Changes to a minibinder against a Rhodobacterales isochorismatase

The surface covered by this binder, on an isochorismatase from Rhodobacterales, was made of helices and connecting loops, with hydrophobic side chains lying among polar and charged ones. An 84-residue minibinder was set against it, and a series of variants was ranked. Every structure and every effect on binding described here came from computation, and none was measured.

The target, possibly a single domain of the protein, had this sequence: MTVKTDLSPAWLAARVQKMIEDDCDIDPAENLVLYGLDSIAVMTFSSELKQMGVEASFEELAREPTLDAWWALIQPRL

The starting binder had this one: SSLQRYFVFGIEQLFVLIDGSKEDLERVVSDFLNNGLTVEEQFEVVKSMMEEVIRELKNEERRRIVQRAKRHLIMHYEQYKANN

Co-folded model of the target and the binder:
């Protein structure tokens, strides 16, 4: 039920929080690998974005895996 | 190839988890991609790097992250072999 126009920095933070299955607060500038992000999660997220019409490749997401960098990648492609 | 992207992600994960420098990461990735290794040799190098980090990391949570990354690396490589 998530559509492209519902995406926001808050949505992104919540989605990533769910992917890493950790209850700690995520620093939006911190590398998500430190919170347990793995290649499966990045690949899955890339596919989810594509299904919503946002083209963000695995390589683009993996280059700087932070909430800040991911939002900067997503926002102009809405 | 998509398999090389998983290998490079594995190296990047290791450098983040050992608090390695960005300069060292860039050099290691460049050497890794440009040293003429076969896909099988590339897999063994990355797997060996992960095994060494698992042995040396003091932080138990970070070690578990590397252990999971190693399992995923093996899975990606096995999928590659099954499709090629």
């Amino acid at each position: 039920m998530t559509v492209k126009t519902d995406l926001s920095p808050a949505w992104l933070a919540a989605r990533v929080q769910k992917m890493i299955e950790d209850d700690c607060d995520i620093d939006p500038a911190e590398n998500l690998v430190l919170y347990g992000l793995d290649s499966i999660a990045v690949m899955t997220f890339s596919s989810e974005l594509k299904q919503m019409g946002v083209e963000a490749s695995f390589e683009e997401l993996a280059r700087e895996p932070t909430l800040d960098a991911w939002w900067a990648l997503i926002q102009p492609r809405l | 190839s998509s398999l090389q992207r998983y290998f490079v992600f594995g190296i990047e994960q290791l450098f983040v988890l050992i608090d390695g420098s960005k300069e060292d990461l860039e050099r290691v990735v460049s050497d890794f991609l440009n040293n003429g290794l076969t896909v099988e040799e590339q897999f063994e190098v990355v797997k060996s790097m992960m095994e060494e980090v698992i042995r040396e990391l003091k932080n138990e949570e970070r070690r578990r992250i590397v252990q999971r990354a190693k399992r995923h690396l093996i899975m990606h490589y096995e999928q590659y072999k099954a499709n090629n």

The binder faced the target with its first and fourth helices. All changes were made in the binder, and each design was compared with the parent sequence, meaning the best one up to that point.

The first design carried p.Phe9Asp, and predicted binding was reduced. In the binder's first helix, Phe9 had rested against target Asp38, Ser39, Val42, Phe58 and Ala62. The variant could not be placed reliably, but aspartate would remove a broad hydrophobic surface and bring a negative charge near target Asp38, both plausible costs.

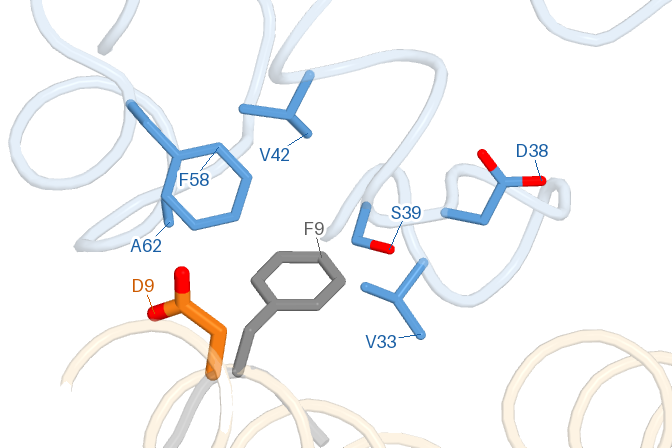
The p.Phe9Asp variant overlaid on the parent pose near target Asp38, Val42 and Phe58, with the old side chain gray, the new one orange and target residues blue. The close-ups each come from a single predicted structure, whose polar contacts are dashed; the discussion ignores those that don't recur across predictions.

With p.Val16Phe, the modelled interface deteriorated. Further along the first helix, the valine had fitted against target Asn31, Val33 and Leu34. The ring's position was uncertain, though it may have been too bulky for that space.

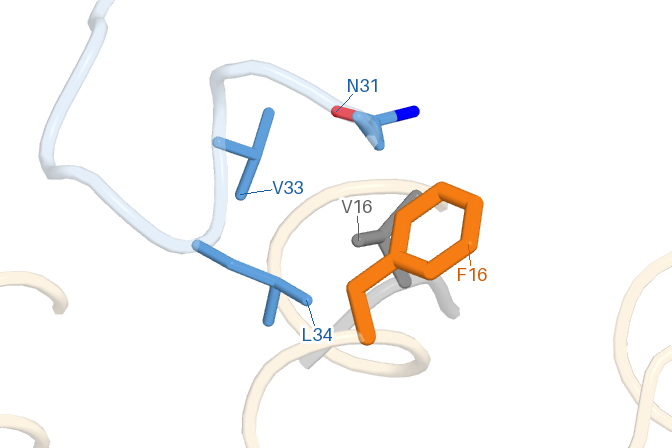
The p.Val16Phe change beside target Asn31, Val33 and Leu34.

The combination p.Gln13Leu + p.Leu17Tyr + p.His76Ile reduced predicted binding. Binder Gln13 and Leu17 had both touched target Val33, while hydrogen bonds joined Gln13 to the backbone of target Leu37 and binder His76 to target Ser39. No dependable pose emerged, but leucine and isoleucine side chains could not have supplied those bonds.

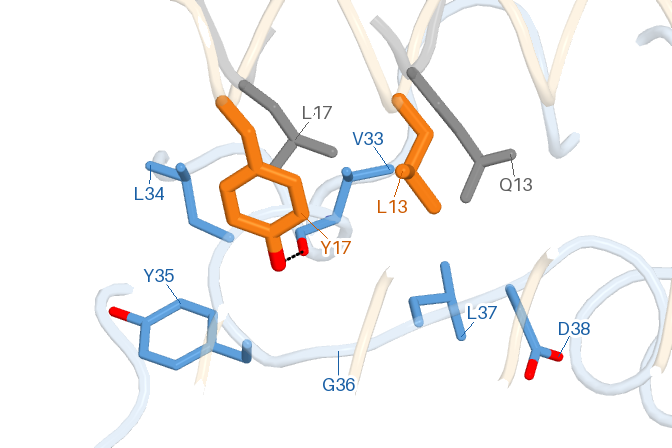
The p.Gln13Leu and p.Leu17Tyr changes along target Val33 to Asp38.

Predicted binding was also reduced by p.Tyr6Ile + p.Phe9Ile + p.Gln13Ser. Binder Tyr6 had lain against target Met43 and Phe58, one helical turn from binder Phe9. Both rings gave way to smaller, branched side chains, and serine probably lacked glutamine's reach toward the target backbone. The new contacts remained unresolved.

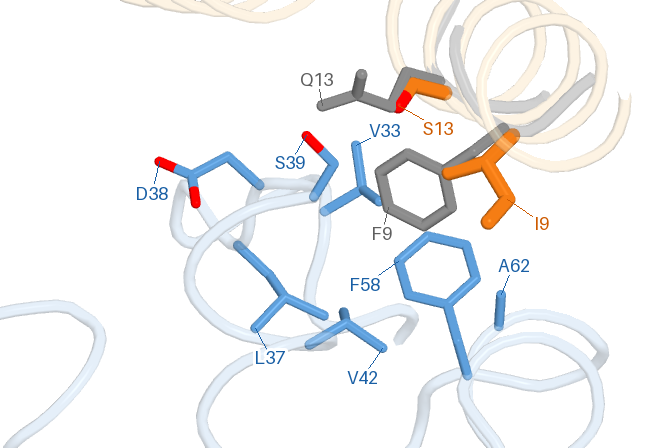
The p.Phe9Ile and p.Gln13Ser changes overlaid on the parent pose, near target Val33, Leu37 and Phe58.

Next came p.Phe9Pro, and the modelled interface deteriorated, leaving no trustworthy arrangement of the chains. Proline tends to disrupt helices. Like aspartate and isoleucine, it also lacked the aromatic ring that had met target Val42 and Phe58, so lost packing was a possible common cause.

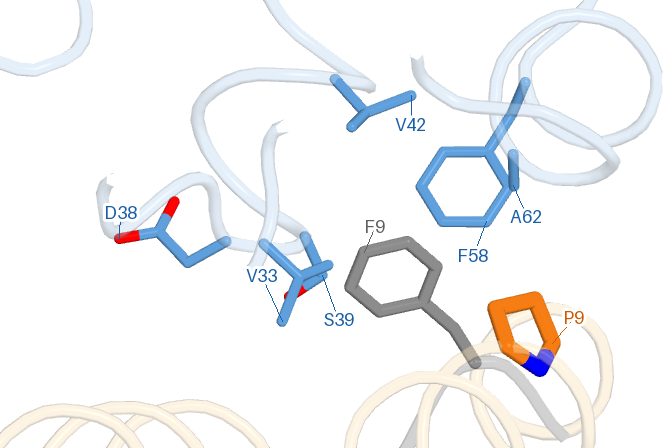
The p.Phe9Pro variant overlaid on the parent pose, near target Val42, Phe58 and Ala62.

In the fourth helix, p.Arg62Ile reduced predicted binding. The arginine had only grazed target Leu34, and the variant had no reliable placement, so the contacts did not explain this result.

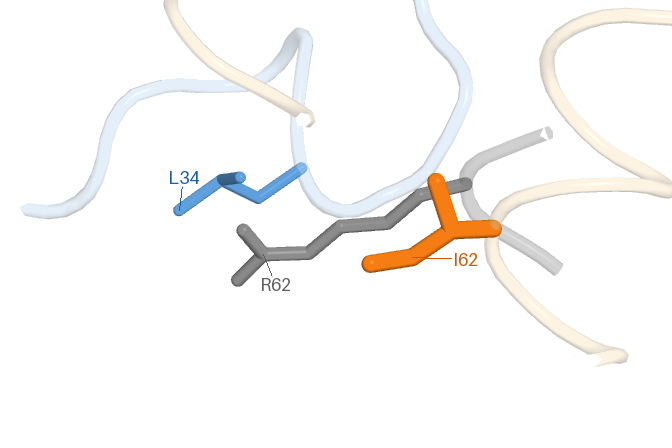
The p.Arg62Ile change beside target Leu34.

The modelled interface deteriorated with p.Gln13Phe + p.His72Asn. Phenylalanine could not reproduce the glutamine's hydrogen bond to target Leu37, and asparagine offered less surface than the histidine that had leaned on target Asp38 and Ile40. The pose was uncertain, and either change could have contributed.

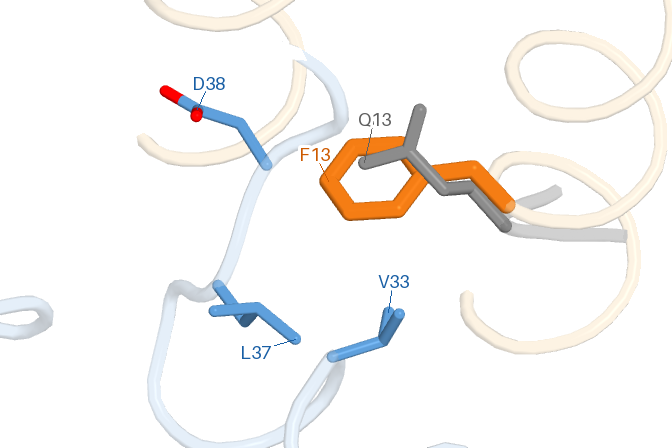
The p.Gln13Phe change beside target Val33, Leu37 and Asp38.

For p.Leu17Lys + p.Arg62Val + p.Arg68Thr, predicted binding was reduced. Binder Arg68 had formed a salt bridge with target Asp38 and a hydrogen bond to the backbone of target Gly36. Short, neutral threonine was unlikely to replace it, while lysine would put a charge near hydrophobic target Val33. No firm pose was available to check either idea.

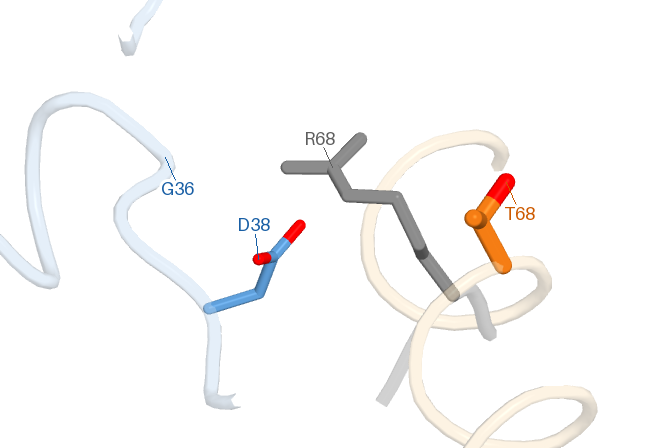
The p.Arg68Thr change overlaid on the parent pose, near target Gly36 and Asp38.

The design p.Gln13Ile + p.Leu17Tyr + p.His76Phe showed reduced predicted binding. Its contacts could not be established, but hydrophobic side chains again replaced the hydrogen-bonding partners of target Leu37 and Ser39. Extra hydrophobicity apparently did not compensate, although the accompanying tyrosine may also have mattered.

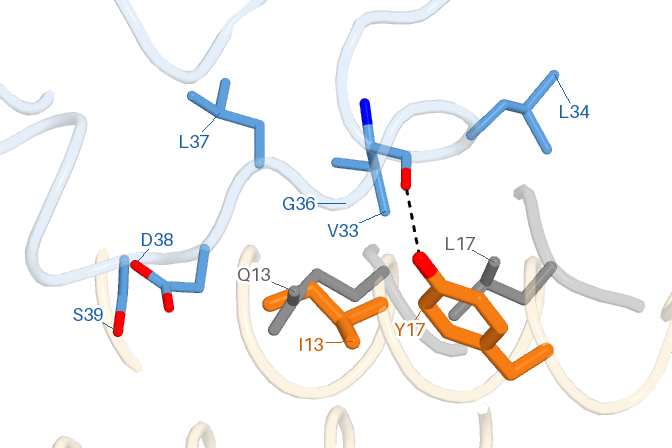
The p.Gln13Ile and p.Leu17Tyr changes near target Val33, Leu34 and Leu37.

With p.Leu17Lys + p.Ile65Lys, the modelled interface deteriorated and the binder's placement became unclear. The leucine had covered target Val33, and the isoleucine, in the fourth helix, had sat against target Gly36. Neither partner offered a negative charge, so partly burying lysines there was probably costly.

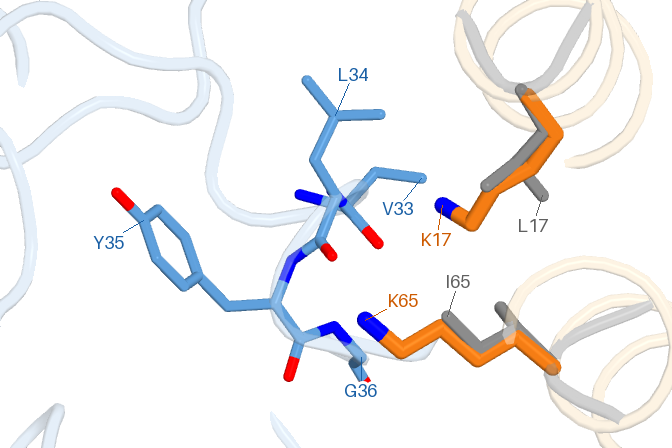
The p.Leu17Lys and p.Ile65Lys changes overlaid on the parent pose, along target Val33 to Gly36.

Predicted binding was reduced for p.Tyr6Val + p.Leu17Phe + p.Met75Ile. The tyrosine had contacted target Met43 and Phe58, the leucine target Val33, and the methionine target Ile40. All the replacements were hydrophobic, suggesting a problem of shape, though no credible pose showed where. The starting binder remained the parent sequence.

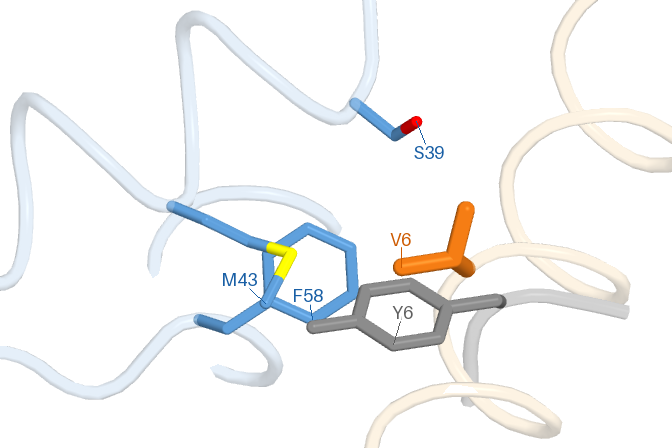
The p.Tyr6Val change beside target Ser39, Met43 and Phe58.

With p.Tyr6Val + p.Glu61Lys, the modelled interface improved. Valine only brushed target Met43, giving up the tyrosine's packing. In the fourth helix, binder Glu61 had sat near the similarly negative target Asp22, and lysine turned that pairing into a salt bridge. The charge reversal offered a plausible explanation, but it was not tested alone. Both changes entered the parent sequence.

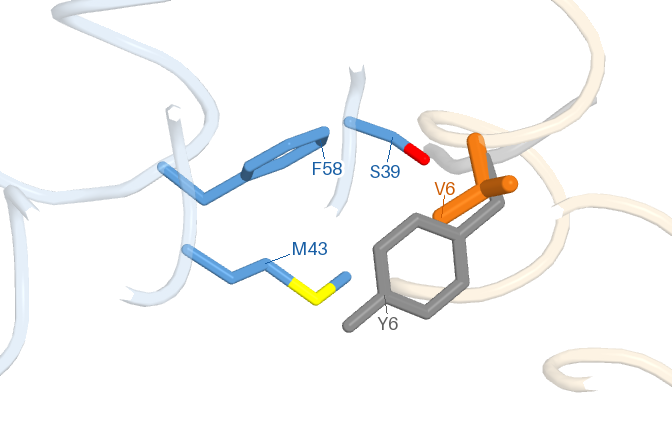
The p.Tyr6Val change with target Ser39, Met43 and Phe58.

On that background, p.Lys61Glu + p.Arg62Ser + p.Arg68Leu greatly reduced predicted binding. The fourth helix lost positive side chains, including the salt-bridge partners of target Asp22 and Asp38, and regained a negative one. The complex could not be modelled with confidence, but a poor charge match to this acidic region was a reasonable inference.

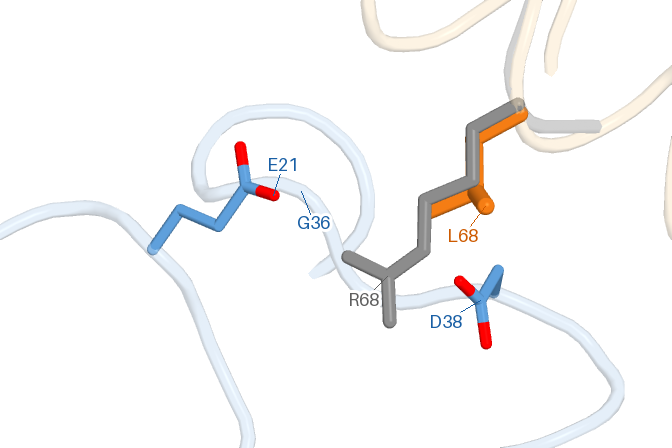
The p.Arg68Leu change overlaid on the parent pose, near target Glu21, Gly36 and Asp38.

The modelled interface deteriorated with p.Gln13Met + p.Val16Tyr + p.His72Tyr. Methionine kept the contact with target Val33 but lost the backbone hydrogen bond to target Leu37. Binder Tyr16 gave up target Val33 and formed hydrogen bonds to target Glu30 and the backbone of target Asn31, while binder Tyr72 stayed against target Asp38 and Ile40 without the histidine's hydrogen bond to Asp38. The new bonds apparently did not repay what was lost.

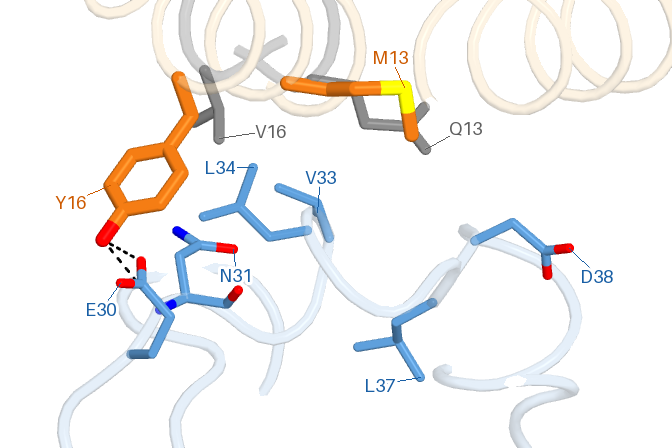
The p.Gln13Met and p.Val16Tyr changes near target Glu30, Asn31, Val33 and Leu37.

The single change p.Glu12Arg greatly improved predicted binding. From the first helix, glutamate had scarcely reached target Ala62, whereas arginine settled against it, and binder Phe9 gained contacts with target Val33 and Leu37. Better seating of the helix may have been responsible, but the contacts explained the size of the gain only partly. The arginine lay near the positive target Arg63, binder Arg5 and Met75 lost packing against target Glu59 and Ile40 respectively, and binder His72 lost its hydrogen bond. The change was carried forward.

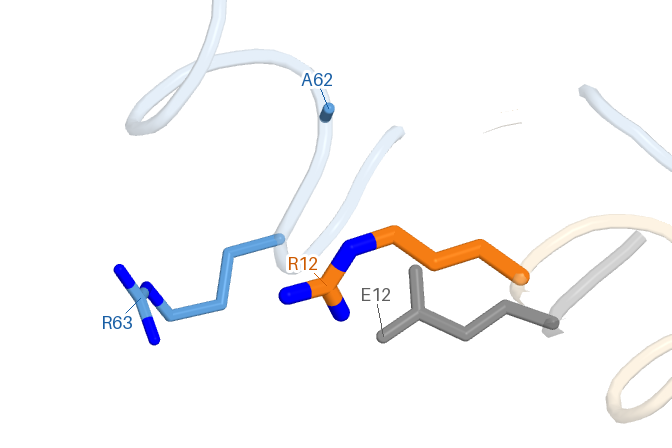
The p.Glu12Arg change beside target Ala62 and Arg63.

Predicted binding was essentially unchanged by p.Ser2Phe. In the binder's opening loop, serine had made only glancing contact with target Met43, while phenylalanine lay against both target Ile40 and Met43. Binder Ile65, however, lost its contact with target Gly36, perhaps offsetting the gain. The parent sequence kept its serine.

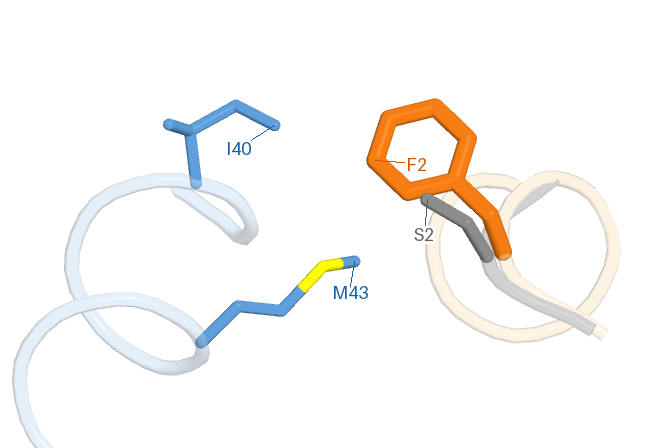
The p.Ser2Phe change beside target Ile40 and Met43.

For p.Ser1Pro + p.Arg5Ala + p.Val6Tyr, predicted binding was improved. Proline rested on target Met43 and Phe58, where serine had made no lasting contact. Alanine surrendered the arginine's salt bridge to target Glu59 and its contact with target Met43, yet fitted against target Phe58 and Glu59. The restored tyrosine met target Ser39 and Phe58 more fully than valine had. Elsewhere, binder Arg12 shifted from target Ala62 to Arg63, binder His76 regained its hydrogen bond to target Ser39, and binder Phe9 left target Leu37. Closer packing around target Phe58 may have helped, and all three changes passed together into the parent sequence.

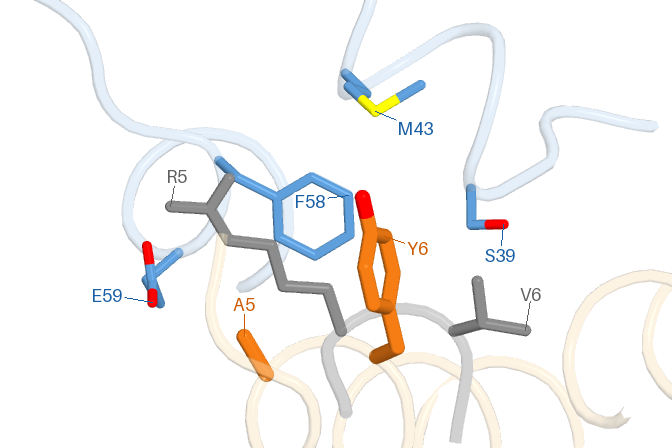
The p.Arg5Ala and p.Val6Tyr changes near target Ser39, Met43, Phe58 and Glu59.

The design p.Asn35Ser + p.Glu40Arg + p.His72Asp left predicted binding about the same. Binder positions 35 and 40 had no consistent target contact before or after. Aspartate lost the histidine's packing and sat near the like charge of target Asp38, while binder Arg68 gained packing on that residue and lost its hydrogen bond to target Gly36. The contacts did not make clear why this was tolerated, and the changes were not kept.

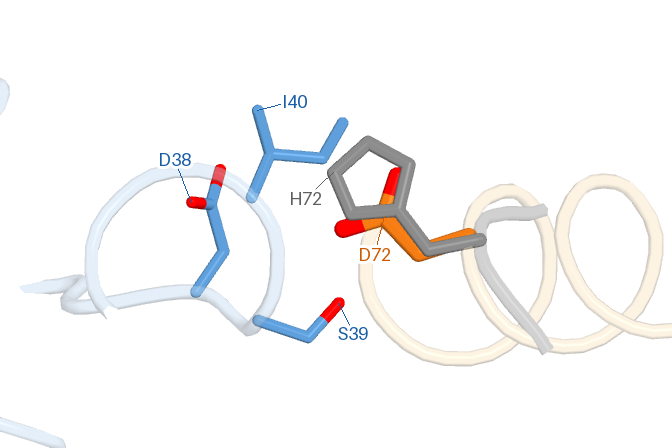
The p.His72Asp change beside target Asp38, Ser39 and Ile40.

With p.Ala5Gly + p.Phe9Glu + p.His72Arg, the modelled interface deteriorated sharply, and no reliable pose remained. Glutamate put a charge where the ring had met target Val33, Val42 and Phe58, recalling the earlier aspartate. Glycine could also have loosened the first helix, and arginine might have fitted poorly beside target Ile40, so the loss could not be assigned to one change.

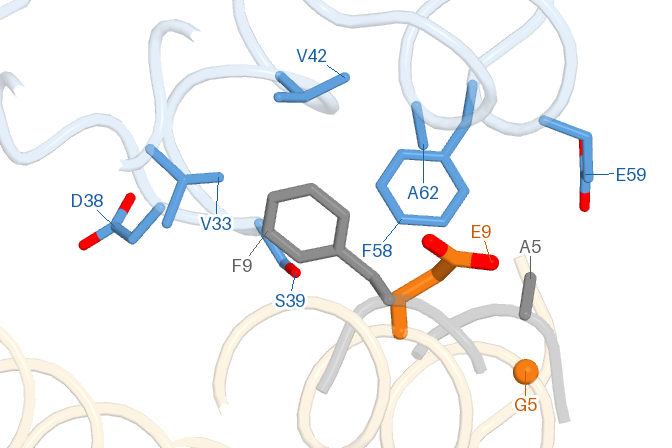
The p.Ala5Gly and p.Phe9Glu changes near target Asp38, Val42, Phe58 and Glu59.

The best design overall carried p.Ser1Pro + p.Arg5Ala + p.Glu12Arg + p.Glu61Lys, with position 6 back at its original tyrosine. Its predicted binding was greatly improved over the start, and its interface was modelled with confidence.

Its sequence was: PSLQAYFVFGIRQLFVLIDGSKEDLERVVSDFLNNGLTVEEQFEVVKSMMEEVIRELKNEKRRRIVQRAKRHLIMHYEQYKANN

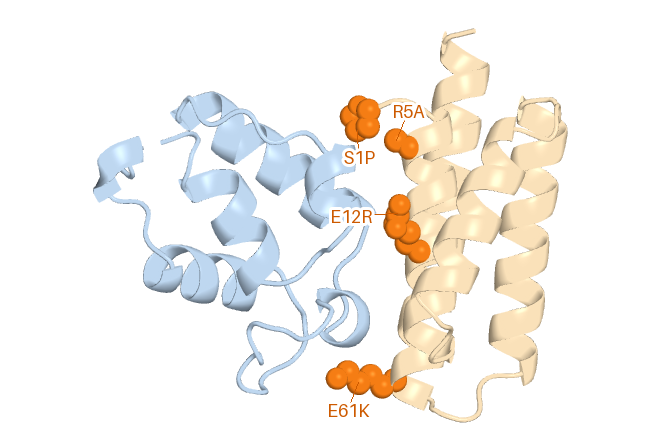
The whole final complex, with the target pale blue, the binder pale orange and side chains that differ from the start shown as orange spheres.

Taken together, the predictions favored a first helix with aromatic Phe9 against target Val42 and Phe58, compact Val16 and hydrophobic Leu17 against target Val33, and Gln13 bonding to the backbone of target Leu37. They strongly preferred arginine to glutamate at binder position 12, and favored binder Pro1, Ala5 and Tyr6 as a group around target Phe58. On the fourth helix, they favored positive Lys61 and Arg68 opposite target Asp22 and Asp38, with binder Arg62, hydrophobic Ile65 and Met75, and hydrogen-bonding His76 retained. Of these preferences, only those at positions 9, 12, 16 and 62 rested on single changes.

The predictions argued against an acid or proline at binder position 9, a bulky ring at 16, and combinations that removed the hydrogen bond at 13 or the fourth helix's positive charges. What they favored on this target was closely fitted hydrophobic packing, bordered by partners for its loop backbone and acidic side chains.